Notes on a minibinder for a DUF2188 family protein

The residue to look for first at this site is a methionine. It sits on a helix of the target, a DUF2188 family protein from Rhodanobacteraceae (the chain shown may be one domain of it), and much of the binder gathers around it. Near it lies a very different neighbor, an arginine in a loop. A binder here has to serve both: a greasy patch and a positively charged edge. Everything below about structures and the effects of substitutions is likely but untested, computed by a structural model rather than measured.

Target sequence: MSDEVVIYIAPPSTTRGQWRVRSDGRKEEQRADEKSAVAFAADHARMVLNAGGTAVVKIERADGSWETLRI

Starting binder sequence: SSEEIIKELARIIRKQYGLSIKNAIKMAKYLKKHPDLLVFVFIDEEEYNRVKKVLESISKKELIKILDKVLKILEKEEQ

Predicted starting complex, target first:
Amino acid sequence: MSDEVVIYIAPPSTTRGQWRVRSDGRKEEQRADEKSAVAFAADHARMVLNAGGTAVVKIERADGSWETLRI
Amino acid sequence: SSEEIIKELARIIRKQYGLSIKNAIKMAKYLKKHPDLLVFVFIDEEEYNRVKKVLESISKKELIKILDKVLKILEKEEQ
């Protein structure tokens, strides 16, 4: 990683689908609900931030916009 | 071997996020508290595959011991 770690959270594509969490070329992770996906992404971001790096978490909302979550 | 894995983890922690030695120590300390987060250290699939078998075969308690040794390597490098 060079600069900022950006972690993306996306809602399921289907009603039965999983929430999706990804960052910079990393294998996409899946979680059953929004709360779990946010917790997973926040854990990643906090690890980076705690070590003095920079990280941001973004969540895709129903209208297709991206919201930056406060970690 | 275990020694090779420990050295590899120390290298990955230093390089994966561009951390100073001081910040790599902080990350290693955090990973000891939250060992399930180790997945976030592996971006490169080849690096992951090299350490994967050992990590999959050990308990969380053993992983914490490995991370403690990683931390000691990093602390030694800081000196």

The methionine is the target's Met47, and the arginine is its Arg26. In the starting model, the binder's Tyr17, Met27, Tyr30, Leu31, Leu37 and Phe40 all lay against Met47. Around it, Tyr17 also touched the target's Val5 and Val48 and hydrogen-bonded to Arg26 and His44, while Asn23 and Lys26 rested on Ala51. The backbones of the binder's Val39, Phe40 and Phe42 hydrogen-bonded to Arg26. Each trial below changed the baseline, meaning the best design so far, by one substitution. The two chains share some residue numbers, so notice which chain is meant.

Trial 1 was I43D. Binder Ile43, in the loop after helix 3, lay against the target's Arg26. I43D on the target: probable impairment, so the baseline stayed as it was. The new Asp43 made only faint contact with Gly25 and Arg26, and Tyr17 lost its hydrogen bond to Arg26. Opposite charges should attract, but here no salt bridge formed to repay what was lost.

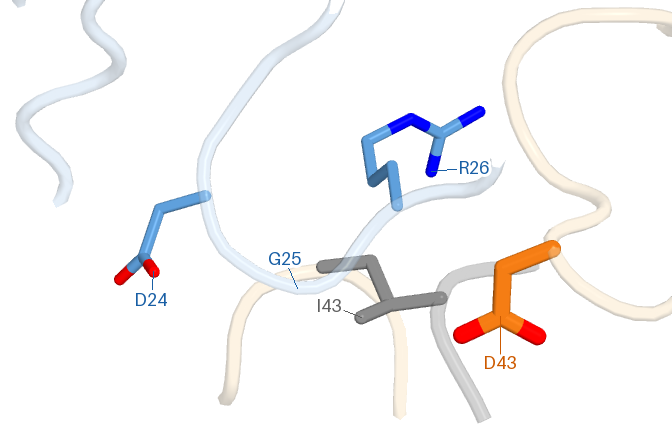
Close-up of I43D, with the old side chain in gray, the new one in orange and the target's Asp24, Gly25 and Arg26 in blue. The close-ups each come from a single predicted structure, whose polar contacts are dashed; the text counts only contacts that most of the models share.

Trial 2 was M27A. Binder Met27, in helix 2, packed against the target's Met47 and Ala51. This substitution, within the binding region of the binder, was predicted to strongly disfavor binding to the target, and the baseline was kept. The model no longer settled on a way for the two chains to dock. Alanine is much smaller than methionine, and probably left the greasy patch underfilled.

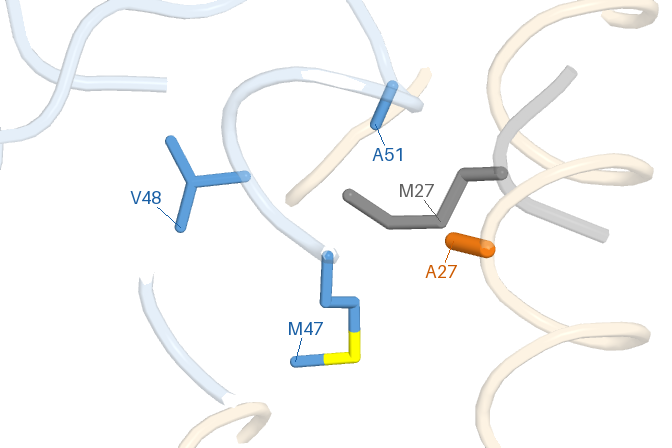
Close-up of M27A, with the target's Met47, Val48 and Ala51 drawn.

Trial 3 was Y17M. Binder Tyr17, in helix 1, packed on the target's Val5, Met47 and Val48 and hydrogen-bonded to Arg26 and His44. Given Y17M, the binder would likely bind the target much worse, and Tyr17 stayed. Again the model found no dependable docking. Methionine is greasy enough for the patch but has no hydroxyl, so the loss of those hydrogen bonds is a likely reason.

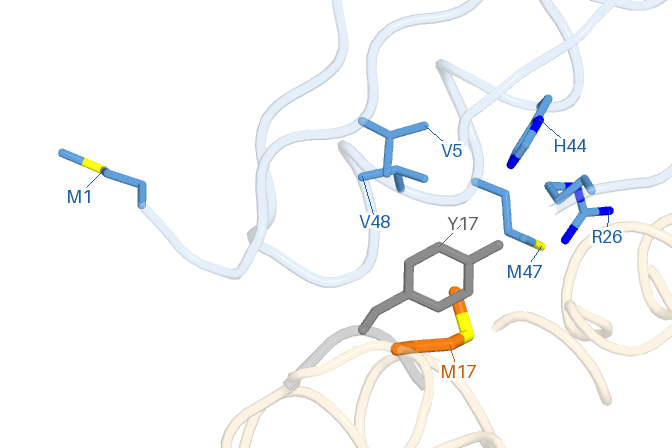
Close-up of Y17M, with the target's Met1, Val5, Arg26, His44, Met47 and Val48 drawn.

Trial 4 was L31F. Binder Leu31, in helix 2, packed on the target's Met47. Predicted affinity for the L31F variant went down sharply, and the baseline did not change. No trustworthy arrangement of the complex emerged. Phenylalanine is greasy too, so size is the likelier problem: its ring may have been too bulky for this spot.

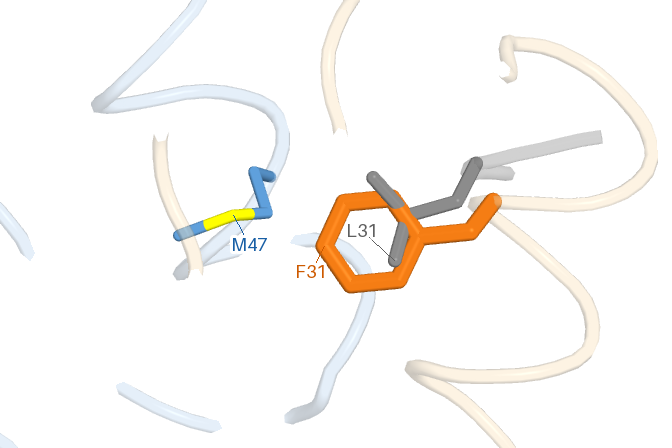
Close-up of L31F, with the target's Met47 drawn.

Trial 5 was K15L. Binder Lys15, in helix 1, had no lasting contact with the target. As far as binding the target goes, K15L was predicted to be detrimental, and Lys15 was retained. The model could not place the variant with confidence. Since the old residue touched nothing on the target, the contacts do not explain the result.

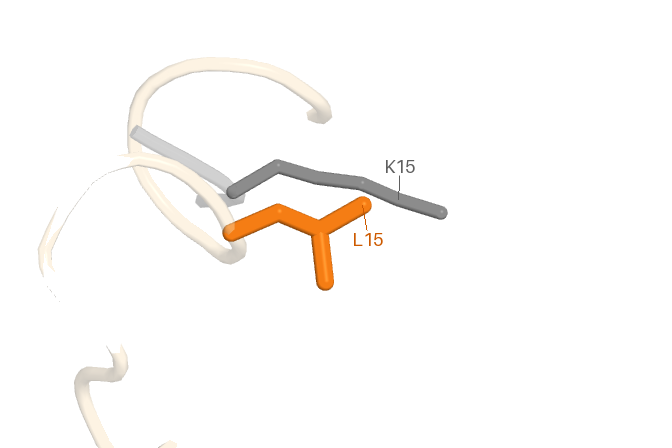
Close-up of K15L, where no target residue is close enough to be drawn.

Trial 6 was Q16F. Binder Gln16, beside Tyr17 in helix 1, also lacked a steady target contact. In terms of binding the target, Q16F presumably made the binder far inferior to the baseline, which therefore stood. The docking was again unresolved. A large, greasy ring in place of a polar side chain may have disturbed this edge, but no listed contact shows how.

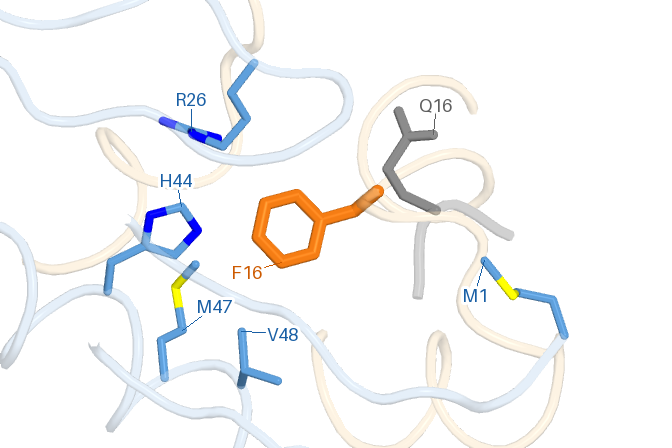
Close-up of Q16F, with the target's Met1, Arg26, His44, Met47 and Val48 drawn.

Trial 7 was L31I, at the helix 2 position where Leu31 packed on the target's Met47. L31I on the target: probable improvement, and Ile31 was carried forward into the baseline. The new side chain still packed on Met47. Elsewhere, Tyr17 gained a backbone-to-backbone hydrogen bond with Asp3 and packed on Arg26, and the backbone of Gln16 bonded to Arg26, while that of Phe42 let go of it. Isoleucine matches leucine in size and greasiness, so the gain may come from these shifts rather than from a new contact of its own.

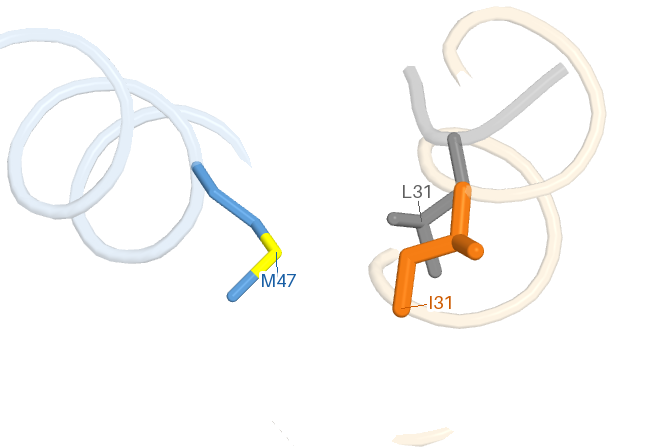
Close-up of L31I, with the target's Met47 drawn.

Trial 8 was G18H. Binder Gly18, in the loop after helix 1, shared a backbone-to-backbone hydrogen bond with the target's Ser2. Placed in this part of the binding region, G18H was predicted to strongly disfavor binding to the target, and Gly18 was kept. His18 only grazed Asp3, the bond to Ser2 was gone, and so were Tyr17's backbone bond with Asp3 and Lys26's hydrogen bond to the backbone of Asn50. Glycine has no side chain, so any replacement takes up room, which probably cost the close backbone approach.

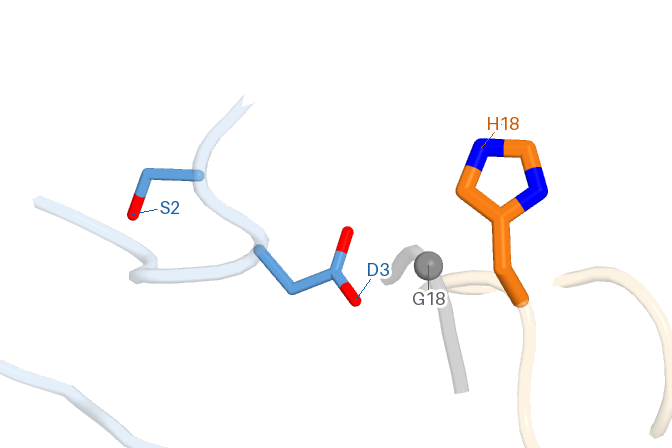
Close-up of G18H, with the target's Ser2 and Asp3 drawn.

Trial 9 was L37H. Binder Leu37, at the start of helix 3, packed on the target's Asp43 and Met47. If the binder were given L37H, it would likely bind the target worse, and the baseline was unchanged. His37 still packed on Asp43 but no longer on Met47, and Lys26 lost its bond to the backbone of Asn50. Histidine is more polar than leucine, which probably suits Met47 less well.

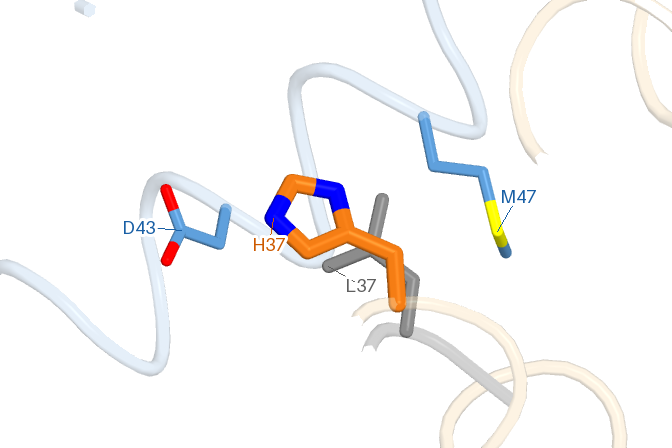
Close-up of L37H, with the target's Asp43 and Met47 drawn.

Trial 10 was H34K. Binder His34, in the loop between helices 2 and 3, had no steady contact with the target. Predicted affinity for the H34K variant went up, and Lys34 joined Ile31 in the baseline. The new lysine formed a salt bridge with the target's Asp43, and the binder's Asp36 no longer sat close to that same negative charge. Attraction between opposite charges is the likely reason.

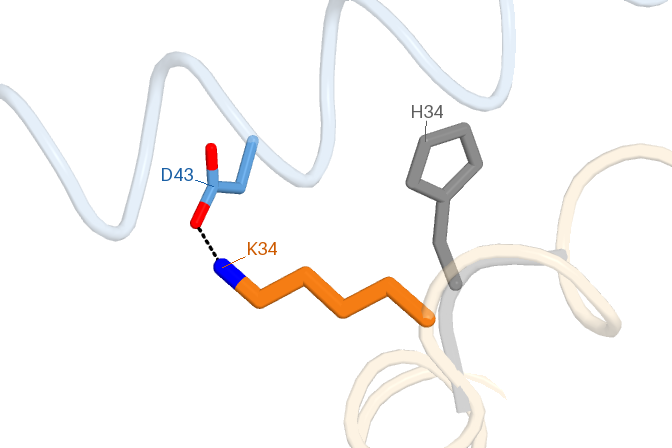
Close-up of H34K, with the target's Asp43 drawn.

Trial 11 was M27W. Binder Met27 now packed on the target's Met47, Val48 and Ala51. For binding the target, M27W was predicted to be highly detrimental, and Met27 remained. The model offered no reliable docking. Tryptophan is greasy but much larger than methionine, and probably too big for the space.

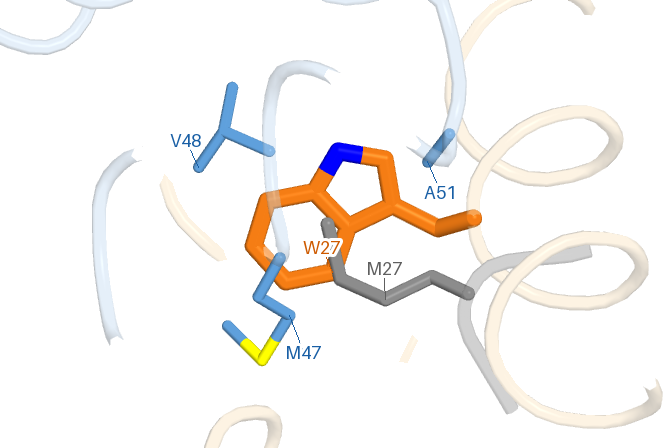
Close-up of M27W, the variant laid onto the earlier design's pose, with the target's Met47, Val48 and Ala51 drawn.

Trial 12 was F40G. Binder Phe40, in helix 3, packed on the target's Phe40, Asp43, His44 and Met47, and its backbone hydrogen-bonded to Arg26. With F40G the binder was presumably inferior to the baseline, so Phe40 stayed. Gly40 had only slight contact with Arg26 and His44. Some new contacts appeared, such as Val39 on Glu29, but Tyr17 let go of His44 and Met47. Glycine cannot replace the broad greasy surface of the lost ring, which is probably why.

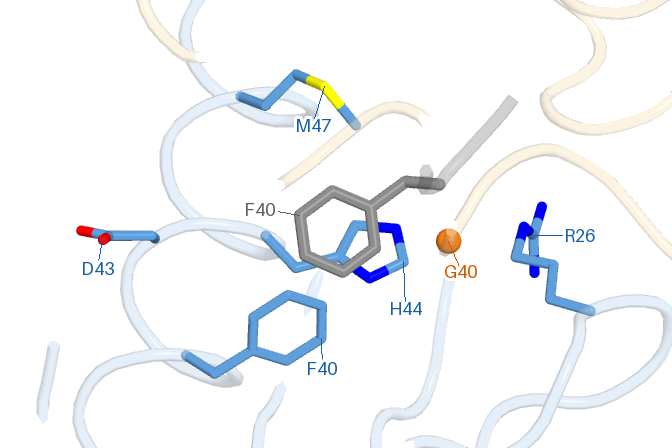
Close-up of F40G, with the target's Arg26, Phe40, Asp43, His44 and Met47 drawn.

Trial 13 was K72E. Binder Lys72, in helix 5, had no lasting contact with the target. K72E on the target: probable large impairment, and the baseline held. Glu72 touched nothing on the target either. Tyr17 no longer packed on His44, nor Phe40 on Asp43, but the contacts do not show how so distant a change would cause this.

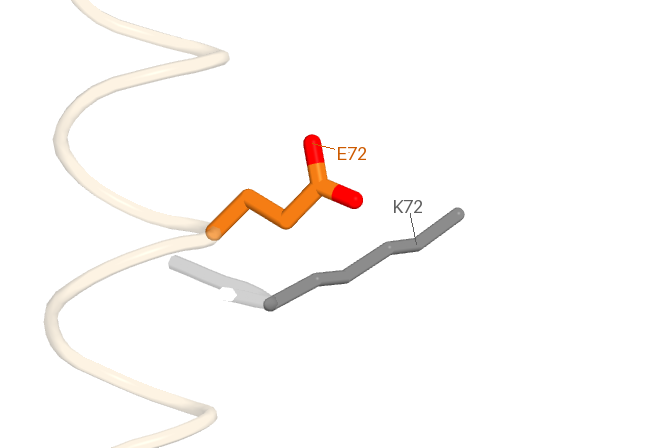
Close-up of K72E, the old binder laid onto the new pose, where no target residue is close enough to be drawn.

Trial 14 was Y30M. Binder Tyr30, in helix 2, packed on the target's Met47 and Asn50. Y30M, also within the binding region, was predicted to strongly disfavor binding to the target, and Tyr30 was kept. Met30 held both contacts and added Ala51, while Tyr17 lost its backbone bond with Asp3. The loss of an aromatic ring may matter, but the contacts alone do not account for so large a drop.

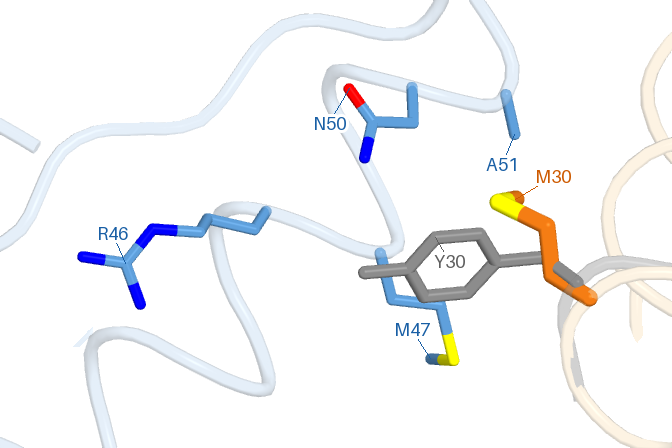
Close-up of Y30M, with the target's Arg46, Met47, Asn50 and Ala51 drawn.

Trial 15 was L37V. Binder Leu37 packed on the target's Met47 in the current baseline. Given L37V, the binder would likely bind the target much worse, and Leu37 was retained. Val37 still packed on Met47, and Val41 joined it there. Valine is smaller than leucine and may fill the spot less well, though the contacts do not explain the size of the loss.

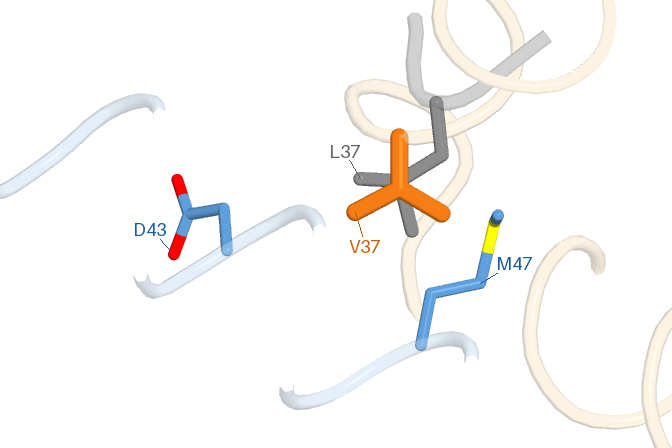
Close-up of L37V, with the target's Asp43 and Met47 drawn.

Trial 16 was K26T. Binder Lys26, in helix 2, packed on the target's Asn50 and Ala51, and its side chain hydrogen-bonded to the backbone of Asn50. Predicted affinity for the K26T variant went down sharply, leaving the baseline in place. The model could not settle the complex. Threonine is much shorter than lysine, so it probably could not make the same reach.

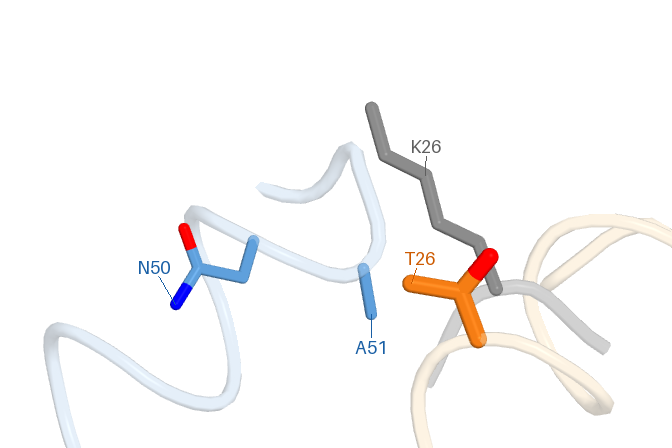
Close-up of K26T, with the target's Asn50 and Ala51 drawn.

Trial 17 was L19M. Binder Leu19, in the loop before helix 2, made only marginal contact with the target's Ser2, Ala51 and Gly53. In binding terms L19M was predicted to be strongly detrimental, and Leu19 stayed. Met19 packed more firmly on Ala51, but Tyr17 lost its backbone bond with Asp3 and its packing on His44 and Met47. The local gain probably did not make up for those losses.

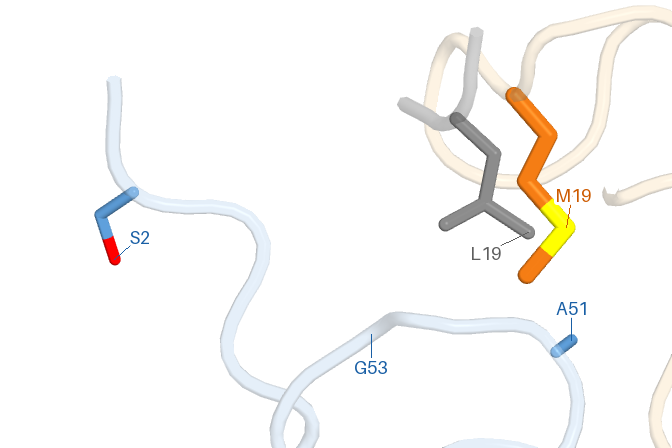
Close-up of L19M, with the target's Ser2, Ala51 and Gly53 drawn.

Trial 18 was I43D again, this time with Ile31 and Lys34 in place. Binder Ile43 still packed on the target's Arg26. This time I43D presumably made the binder superior to the baseline, and Asp43 was carried forward. It formed a salt bridge with Arg26 and packed on Lys27, and the backbones of Val39, Val41 and Phe42 all hydrogen-bonded to Arg26. Tyr17 gave up its contacts with Arg26, and Leu37 its packing on Met47. A polar, negatively charged side chain probably suits this positive edge, provided the surrounding pose lets it engage.

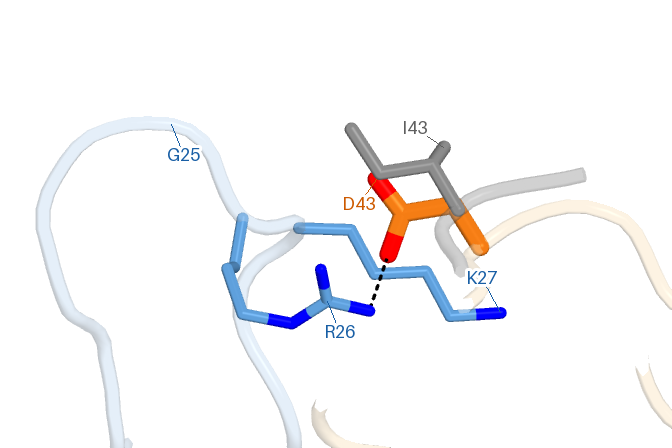
Close-up of I43D, with the target's Gly25, Arg26 and Lys27 drawn.

Trial 19 was D43S. Binder Asp43 held the salt bridge with the target's Arg26 and packed on Lys27. D43S on the target: probable wash, and the baseline kept Asp43. Ser43 touched Lys27 only lightly, and the three backbone bonds to Arg26 disappeared, but Tyr17 regained its hydrogen bond and packing there, and Gln16 packed on Arg26 as well. One set of contacts with the arginine probably stood in for the other.

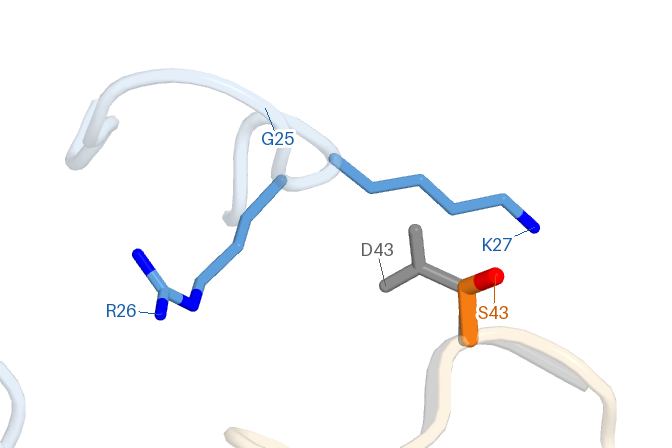
Close-up of D43S, with the target's Gly25, Arg26 and Lys27 drawn.

The best design overall was therefore the starting binder with L31I, H34K and I43D, and it was predicted to bind far better than the start.

Final binder sequence: SSEEIIKELARIIRKQYGLSIKNAIKMAKYIKKKPDLLVFVFDDEEEYNRVKKVLESISKKELIKILDKVLKILEKEEQ

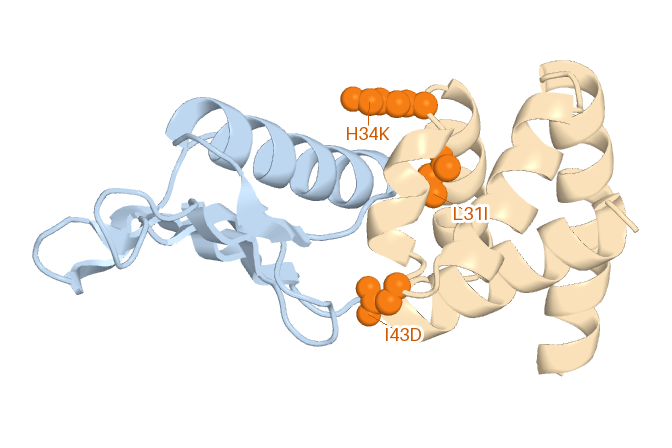
The whole final complex, with the target in pale blue, the binder in pale orange and the side chains that differ from the start shown as orange spheres.

What does this target want from a binder? Around Met47, the predictions favored greasy side chains of particular sizes. Position 27 wanted methionine, since both the much smaller alanine and the much larger tryptophan fared far worse. Position 31 favored isoleucine over leucine, and phenylalanine did badly. Position 37 favored leucine over histidine or valine, and position 40 favored phenylalanine over glycine. Tyrosine was preferred to methionine at both 17 and 30, most understandably at 17, where it combined packing with hydrogen bonds.

At the edges, the predictions favored a lysine at 26 to reach Asn50 and Ala51, a bare glycine at 18 beside Ser2, and a lysine at 34 to meet the negative charge of Asp43. Facing Arg26 and Lys27, position 43 favored a polar residue once 31 and 34 had changed. Aspartate and serine came out about equal, so the salt bridge itself does not seem essential. The same aspartate looked worse in the starting design, and the trials do not separate which of the two earlier substitutions made the difference.

The predictions advise against shrinking or overfilling the greasy patch, adding a side chain at 18, and assuming that positions away from the target are free to change. Lys15, Gln16 and Lys72 made no lasting contact when they were replaced, yet all three substitutions were predicted to hurt, for reasons the contacts do not reveal.